A tryptophan on a strand of 7,8-dihydroneopterin aldolase, from Bacteria candidate phyla, is the landmark of the site considered here. A tyrosine lies nearby, and a short helix and a proline-containing loop extend the surface, which faces a 94-residue minibinder. All structures and binding effects described here are computed, not measured.

Target sequence: MVSDKLFLEDVRFYGRHGVTRAEQAVGAWFSVDVELALDLTVAARTDSLGETVDYGTVARRIVEIGMRDRVNLIERLAGLIAEALLRDLPTQEVCVRVRKLTPPLEGLTGTPGVELTRRRS

Starting binder sequence: SWKDSGFTKEGVEQFVKQAVEGFDKLIANPEIDEEDLRISKHNAIRALAHSYGVSVKKAKRVFEEKLKEVKGQGSPMKQLKLAFQKSVKELDAQ

Predicted starting complex, target first:
């Protein structure tokens, strides 16, 4: 069982996700956290870049998905990110958390978010 | 740094470009109502705060000042677009 993780916190992008016309046209800021289950034993011992995942590449992939796709639900956005990271990276499990930093909740405070986990079958 | 990958100069420029395009879509849409105006203003102010690292209170104050400057210039949605663009210039200069 792999217990090591590579993580990124607060990867931000501007996207047009949401059900309101303003969100679909003007957009909103989103924040993404991810954890990738990886065996980091060799990288930690050898200082070898080839034995880990480049977190810059992960961040860019998250931003690409967040800016390219347009979805109604942050649940769907989190799913798309998790599916892509599982497909493209040597990880067996991804945890993705998405927050909508500028929700259309006029007069109310709060940052809606979702967190989901996906595993290779 | 982690924040640089999400808030580079290029990222902020992309935000501005996309927001302006969004305002143009809303300006062209005859079905726009008061809720659309309120949400668009709310989202623009908060997006400015996040993009330029200023408080929501400051971003709102700047935006409201620019909105007064453009009062009467086109539709209400057009005025929001113009205020947004002037706010970008103000905050970018700081």
């Amino acid at each position: 069982m792999v217990s090591d993780k590579l993580f990124l916190e607060d990867v931000r992008f501007y996207g047009r996700h949401g059900v309101t016309r303003a969100e679909q046209a003007v957009g909103a800021w989103f924040s993404v956290d991810v954890e990738l289950a990886l065996d980091l034993t060799v990288a930690a011992r050898t200082d070898s870049l080839g034995e880990t995942v480049d977190y810059g590449t992960v961040a860019r992939r998250i931003v690409e998905i967040g800016m390219r796709d347009r979805v109604n639900l942050i649940e769907r956005l989190a799913g798309l990110i998790a599916e892509a990271l599982l497909r493209d990276l040597p990880t067996q499990e991804v945890c993705v958390r998405v927050r909508k930093l500028t929700p259309p909740l006029e007069g109310l405070t709060g940052t809606p978010g979702v967190e989901l986990t996906r595993r290779r079958s | 740094s982690w924040k640089d990958s999400g808030f580079t100069k290029e990222g902020v420029e992309q935000f501005v470009k996309q927001a302006v395009e969004g305002f143009d879509k809303l300006i062209a849409n005859p079905e726009i109502d008061e809720e659309d105006l309120r949400i668009s203003k709310h989202n623009a102010i908060r997006a400015l705060a996040h993009s330029y690292g200023v408080s929501v209170k400051k971003a709102k104050r700047v935006f409201e000042e620019k909105l007064k400057e453009v009062k009467g210039q086109g539709s209400p949605m057009k005025q929001l677009k113009l205020a947004f663009q002037k706010s970008v210039k103000e905050l970018d200069a700081q």

The binder's first helix lays F15 against target W29 and Y14, and F23 against target V26. Its second helix runs along the target loop from L101 to E106, while binder D33 and D36 form salt bridges with target R21. Each mutant is a changed binder, built on the running best and compared with it, beginning with the starting design.

## Mutant 1: positions 22 and 26

G22→I with L26→Y is predicted to impair binding severely. Both lie in the first helix, where the glycine grazes target R16, A25 and V26, and the leucine rests on target R21 and A25. The mutant cannot be placed reliably on the target. Crowding by the larger side chains is a plausible cause, though their effects cannot be separated.

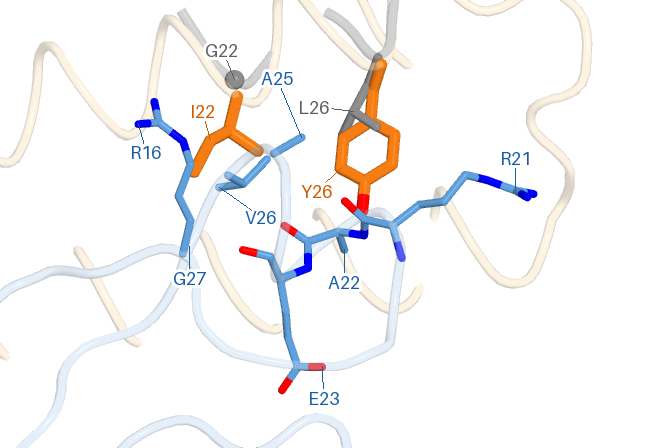
G22→I and L26→Y overlaid on the earlier pose, with old side chains gray, new ones orange and target residues, including R16, R21, A25 and V26, blue. In every panel, a dashed line is a polar contact in that particular model; the text counts only contacts that most of the models share.

## Mutant 2: positions 23 and 36

Combining F23→P and D36→S brings a large predicted loss. The first change removes the ring that covers target V26, and the second removes a second-helix carboxylate paired with target R21. No dependable bound structure emerges. Proline, which lacks a backbone amide hydrogen, may also disturb the first helix.

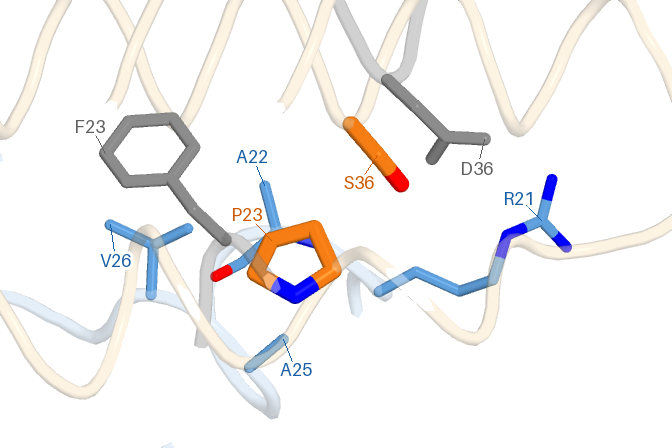
F23→P and D36→S overlaid on the earlier pose, near target R21, A22, A25 and V26.

## Mutant 3: positions 19 and 46

A19→L with R46→L is computed to be unfavorable. Binder A19, in the first helix, lightly touches target Y14 and V26. Binder R46, in the second, lies against target T102 and hydrogen-bonds to the backbone of target L101. The new contacts are uncertain, but a leucine side chain cannot supply that bond.

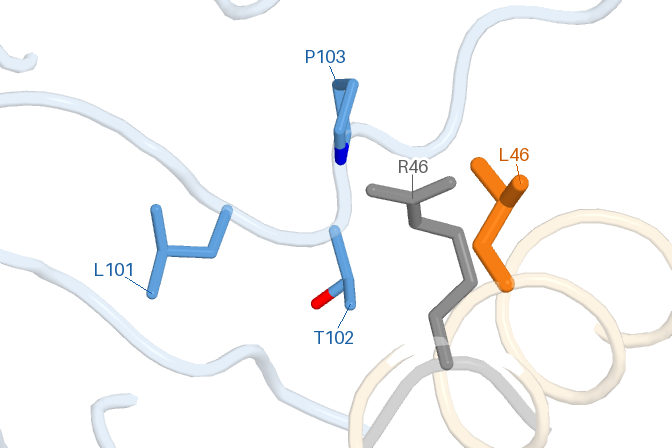
R46→L beside target L101, T102 and P103.

## Mutant 4: positions 18 and 42

Q18→M and H42→Q together are predicted to strengthen binding greatly. In the first helix, methionine keeps the packing on target Y14 and the backbone hydrogen bond to target R16, and now also packs against that arginine. In the second, histidine's hydrogen bond to the backbone of target P103 gives way to glutamine's contact with target E106.

A flexible, nonpolar methionine may suit the tyrosine ring and the arginine's hydrocarbon stem better than an amide does, but neither change is tested alone. Both are carried forward in the running best.

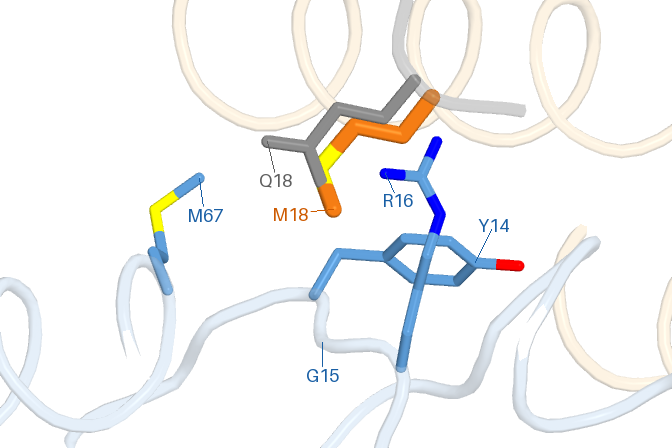
Q18→M among target Y14, G15, R16 and M67.

## Mutant 5: positions 19 and 47

A19→M with A47→E is predicted to weaken binding. Both alanines make only glancing contact. Methionine now reaches target V26, while glutamate, in the second helix, meets target Y14, A28 and W29 and hydrogen-bonds to the tryptophan's backbone. However, binder Q42 leaves target E106, and binder H50 loses a hydrogen bond to the backbone of target L101. Stripping water from a carboxylate may cost more than the added contacts repay.

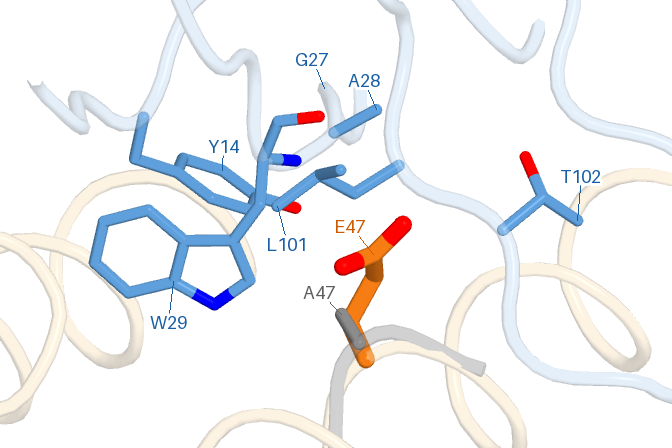
A47→E near target Y14, A28 and W29.

## Mutant 6: position 22

G22→F alone gives a large predicted loss. With no reliable pose, the ring's contacts are unknown. The glycine's light contact with target R16, A25 and V26 probably marks a close approach of the binder's backbone, with too little room for a bulky side chain.

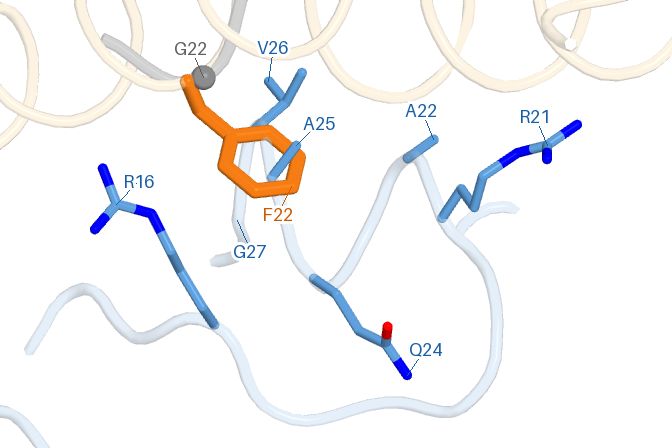
G22→F overlaid on the earlier pose, facing target R16, A25 and V26.

## Mutant 7: positions 21 and 26

The first-helix pair E21→Y and L26→F is computed to be strongly unfavorable. Tyrosine lies against target R16 but gives up glutamate's salt bridge to it. Phenylalanine reaches target R21 and A22 as well as A25, the leucine's partner in the running best, and binder K25 is no longer close to the like charge of target R16. These apparent benefits may be outweighed by the missing ion pair or by an awkward fit of the rings.

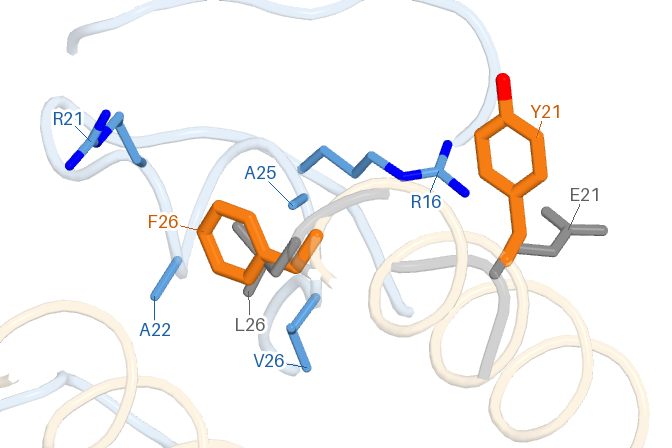
E21→Y and L26→F with target R16, R21, A22 and A25.

## Mutant 8: positions 15 and 23

F15→I with F23→Y is predicted to impair binding. Each position keeps its target partners, Y14 and W29 for the first and V26 for the second. Contacts elsewhere shift in both directions: binder A47 gains target Y14, for example, while binder Q14 loses target M67. The contacts give no clear explanation, though isoleucine may cover aromatic surfaces less well than phenylalanine.

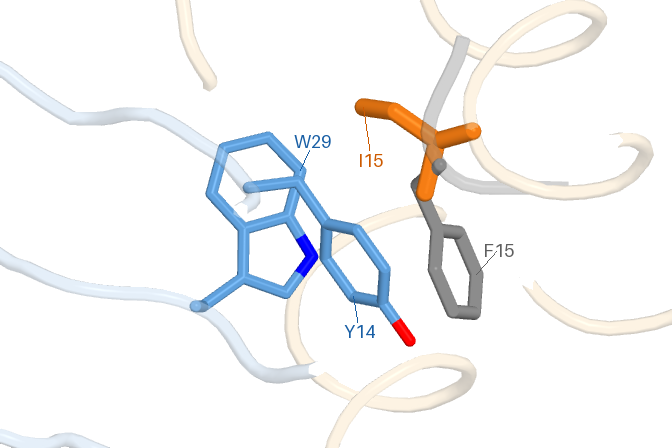
F15→I against target Y14 and W29.

## Mutant 9: positions 36 and 51

D36→Q and S51→I, both in the second helix, produce a large predicted loss. Neutral glutamine cannot reproduce the salt bridge with target R21, and isoleucine lacks the hydroxyl of the serine that hydrogen-bonds to target W29. Either could matter, and the complex is too uncertain to distinguish them.

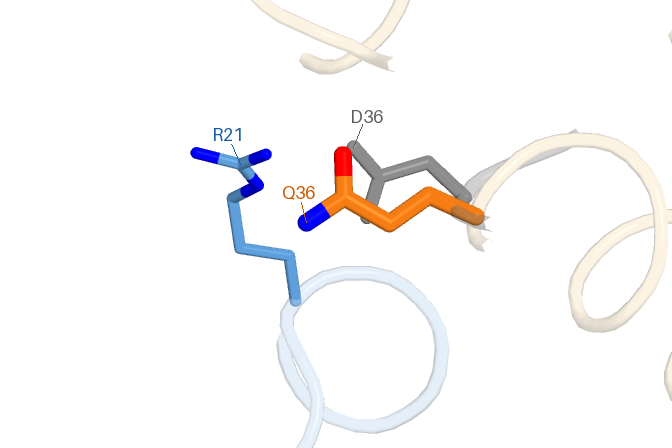
D36→Q overlaid on the earlier pose, beside target R21.

## Mutant 10: positions 19 and 31

With A19→F and E31→T, binding is predicted to weaken sharply. Binder E31, in the loop between the helices, makes a backbone hydrogen bond with target R21, and binder A19 sits at the edge of target Y14 and V26. No trustworthy pose results. The ring may be too large, or threonine may reshape the loop.

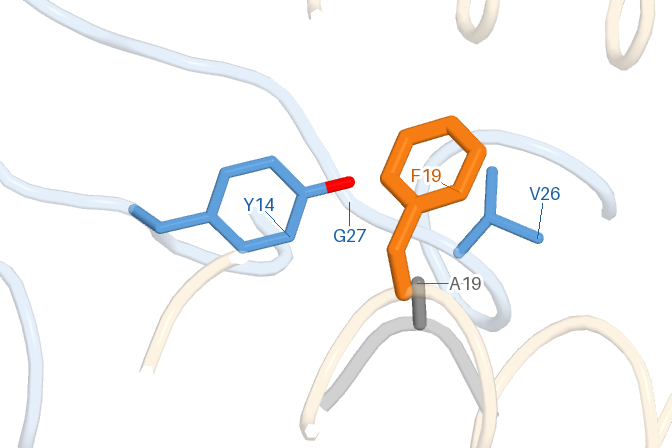
A19→F near target Y14, V26 and G27.

## Mutant 11: positions 22 and 36

G22→E with D36→Q is computed to be highly unfavorable. Glutamate forms a salt bridge with target R16 and contacts target Y14, but the binder shifts on the site. Position 36 exchanges its salt bridge with target R21 for contact with target V26, and binder F7, Q14 and F15 lose target W29, M67 and Y14, respectively. The new ion pair appears to be poor compensation for the original arrangement.

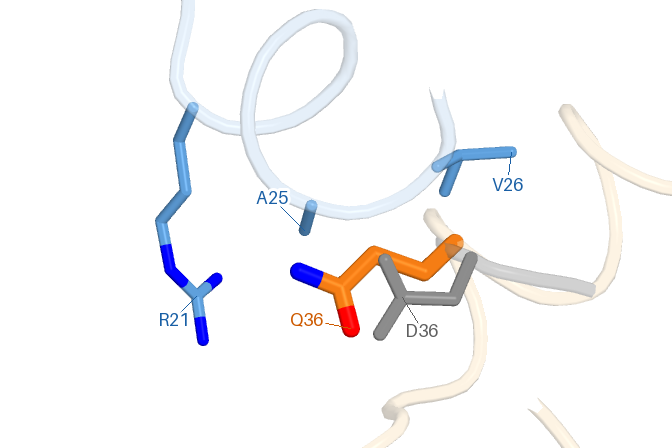
D36→Q near target R21, A25 and V26, with the old binder overlaid on the new pose.

## Mutant 12: position 40

S40→A leaves predicted binding essentially unchanged. Either residue at this second-helix position only brushes target A22 and V26, suggesting that the hydroxyl is dispensable. Binder L26 gains contact with target A22, and binder R46 a hydrogen bond to the backbone of target P103, without evident benefit. The running best keeps serine.

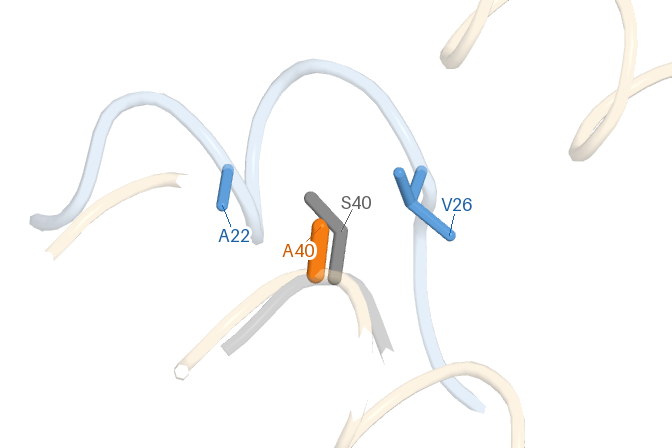
S40→A beside target A22 and V26.

## Mutant 13: positions 19 and 39

A19→V with I39→W gives a predicted loss. Valine makes fuller contact with target Y14 than alanine does. In the second helix, however, isoleucine fits against target T20, A22 and P104, whereas tryptophan only skims A22. A larger side chain can make less contact, here perhaps because the rigid ring cannot enter the same recess.

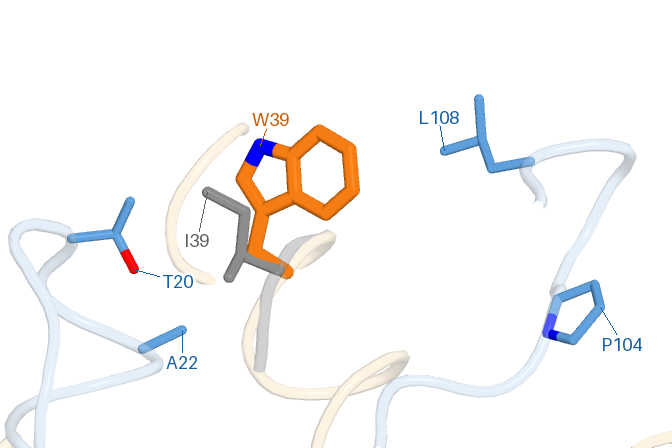
I39→W with target T20, A22, P104 and L108.

## Mutant 14: positions 19 and 31

A19→F paired with E31→D is predicted to impair binding greatly. Aspartate preserves the charge beside target R21, yet the binder cannot be positioned with confidence. Phenylalanine near target Y14 and V26, shared with mutant 10, is the likelier cause, although both mutants also give up binder E31.

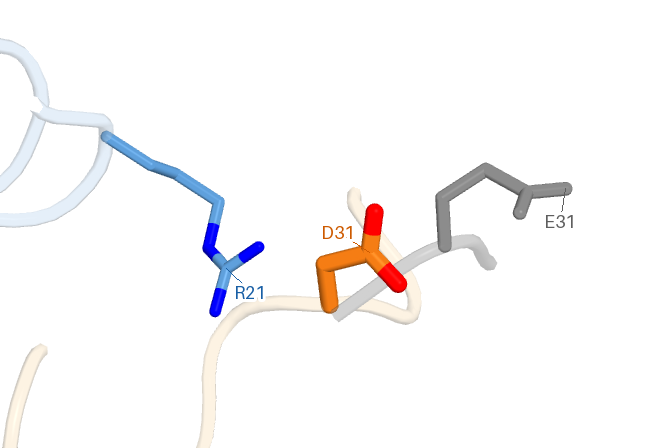
E31→D beside target R21.

## Mutant 15: positions 15 and 50

F15→N and H50→R are computed to be very unfavorable together. A small amide replaces the ring lying on target Y14 and W29. A long cation replaces the second-helix histidine that contacts target L101 and T102 and bonds to the L101 backbone. Lost aromatic packing is a reasonable explanation, but there is no reliable structure to confirm it.

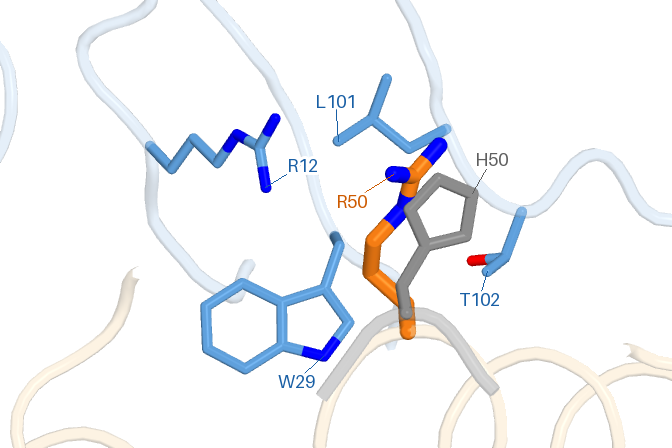
H50→R among target R12, W29, L101 and T102.

## Mutant 16: position 40

On its own, S40→H is predicted to weaken binding drastically. The bound arrangement is unresolved. Since serine and alanine perform alike here, the space beside target A22 and V26 probably admits only a small side chain.

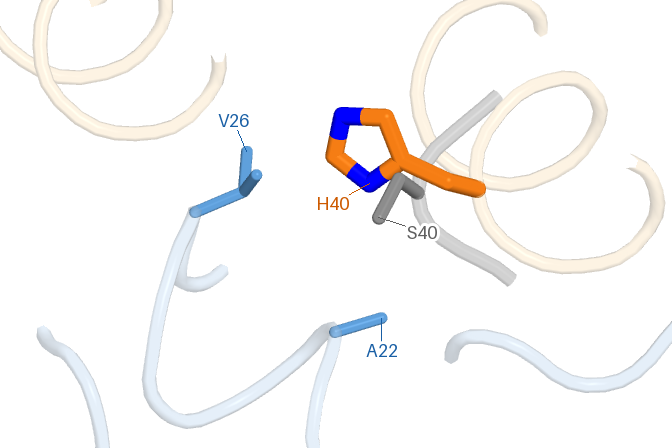
S40→H facing target A22 and V26.

## Mutant 17: position 43

N43→L yields a large predicted gain. The asparagine, in the second helix, is surrounded by target A22, E23, G27, T102, P103 and P104 but hardly engages them. Leucine packs against target A22, E23, V26 and P104, apparently filling a largely nonpolar hollow between the target's helix and loop.

Nearby, binder Q42 gains contact with target P104, and binder R46 bonds to the backbone of target P103. Binder H50 moves its hydrogen bond from target L101 to target R12. The predicted gain belongs to this single change, which joins the running best.

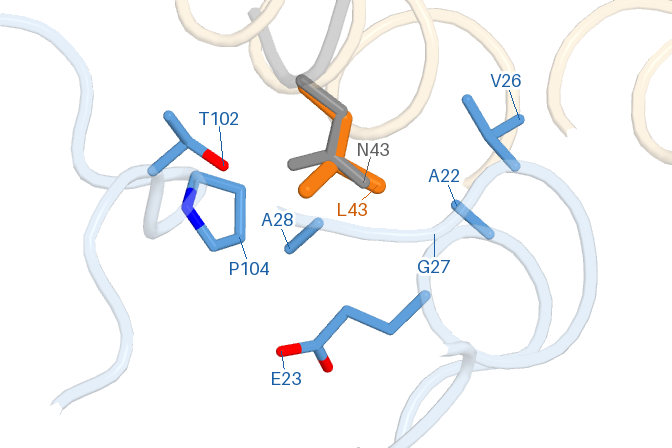
N43→L among target A22, E23, V26 and P104.

## Mutant 18: positions 40 and 50

S40→R with H50→F results in a large predicted loss. No convincing pose is found. Arginine probably overfills the space by target A22 and V26, as histidine seems to. Phenylalanine might retain the packing of binder H50 on target W29, L101 and T102, but cannot make its hydrogen bond to target R12.

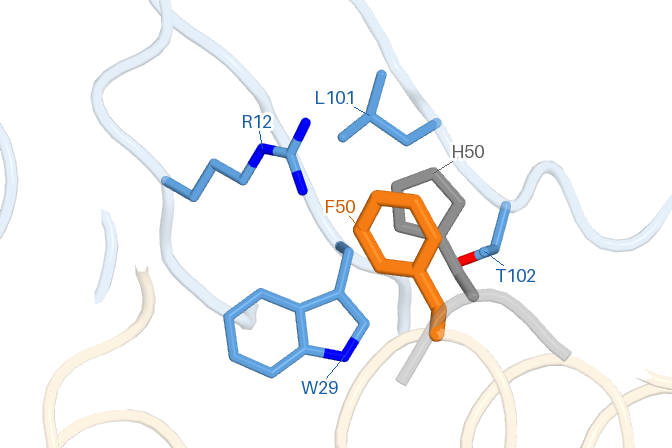
H50→F near target R12, W29, L101 and T102.

## Mutant 19: positions 7 and 11

F7→L with G11→Q is predicted to improve binding. In the running best, F7 in the opening loop contacts target R12, and leucine reaches both this residue and target W29. Binder G11, in the first helix, scarcely meets the tryptophan, whereas glutamine hydrogen-bonds to the backbone of target R12. An amide is a natural partner for a strand's free backbone groups, but either change could account for the result. Both are kept.

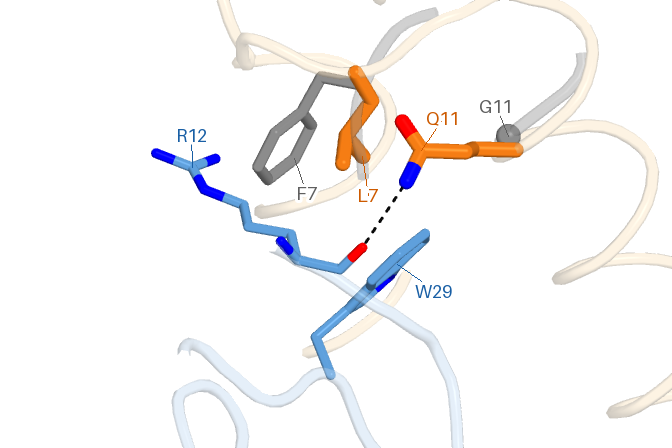
F7→L and G11→Q beside target R12 and W29.

## The resulting design

Mutant 19 is the best design overall. It carries F7→L, G11→Q, Q18→M, H42→Q and N43→L, and is predicted to bind far better than the starting design, with a confidently modelled interface.

Final binder sequence: SWKDSGLTKEQVEQFVKMAVEGFDKLIANPEIDEEDLRISKQLAIRALAHSYGVSVKKAKRVFEEKLKEVKGQGSPMKQLKLAFQKSVKELDAQ

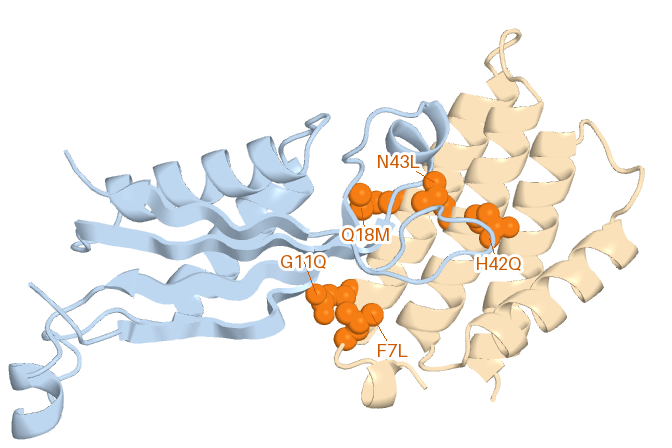
The final complex, with the target pale blue, the binder pale orange and side chains that differ from the start as orange spheres.

## What this target wants

The predictions favor nonpolar side chains on two patches. Binder L7, F15 and M18 cover the region around target W29 and Y14, while binder F23, I39 and L43 cover that around target A22, V26 and P104. Leucine at position 43 has the clearest support, since its predicted gain is isolated.

Around these patches, the favored design places acidic binder residues E31, D33 and D36 at target R21, binder E21 at target R16, and binder R38 at target E106. Binder Q11 and H50 hydrogen-bond to target R12, binder S51 to target W29, and binder R46 to the backbone of target P103, L105 and L108, with binder Q42 resting on the same loop. Their individual contributions remain untested.

The predictions disfavor bulk where the binder seems to approach the target's helix closely: they prefer glycine at binder position 22 and serine or alanine at 40. On the weaker evidence of paired changes, they also favor keeping alanine at 19 and 47, avoiding tryptophan at 39, and preserving the salt bridges to the target's arginines. A lightly touching residue may border a hollow or occupy a tight gap, and extra nonpolar surface is expected to help only where there is room for it.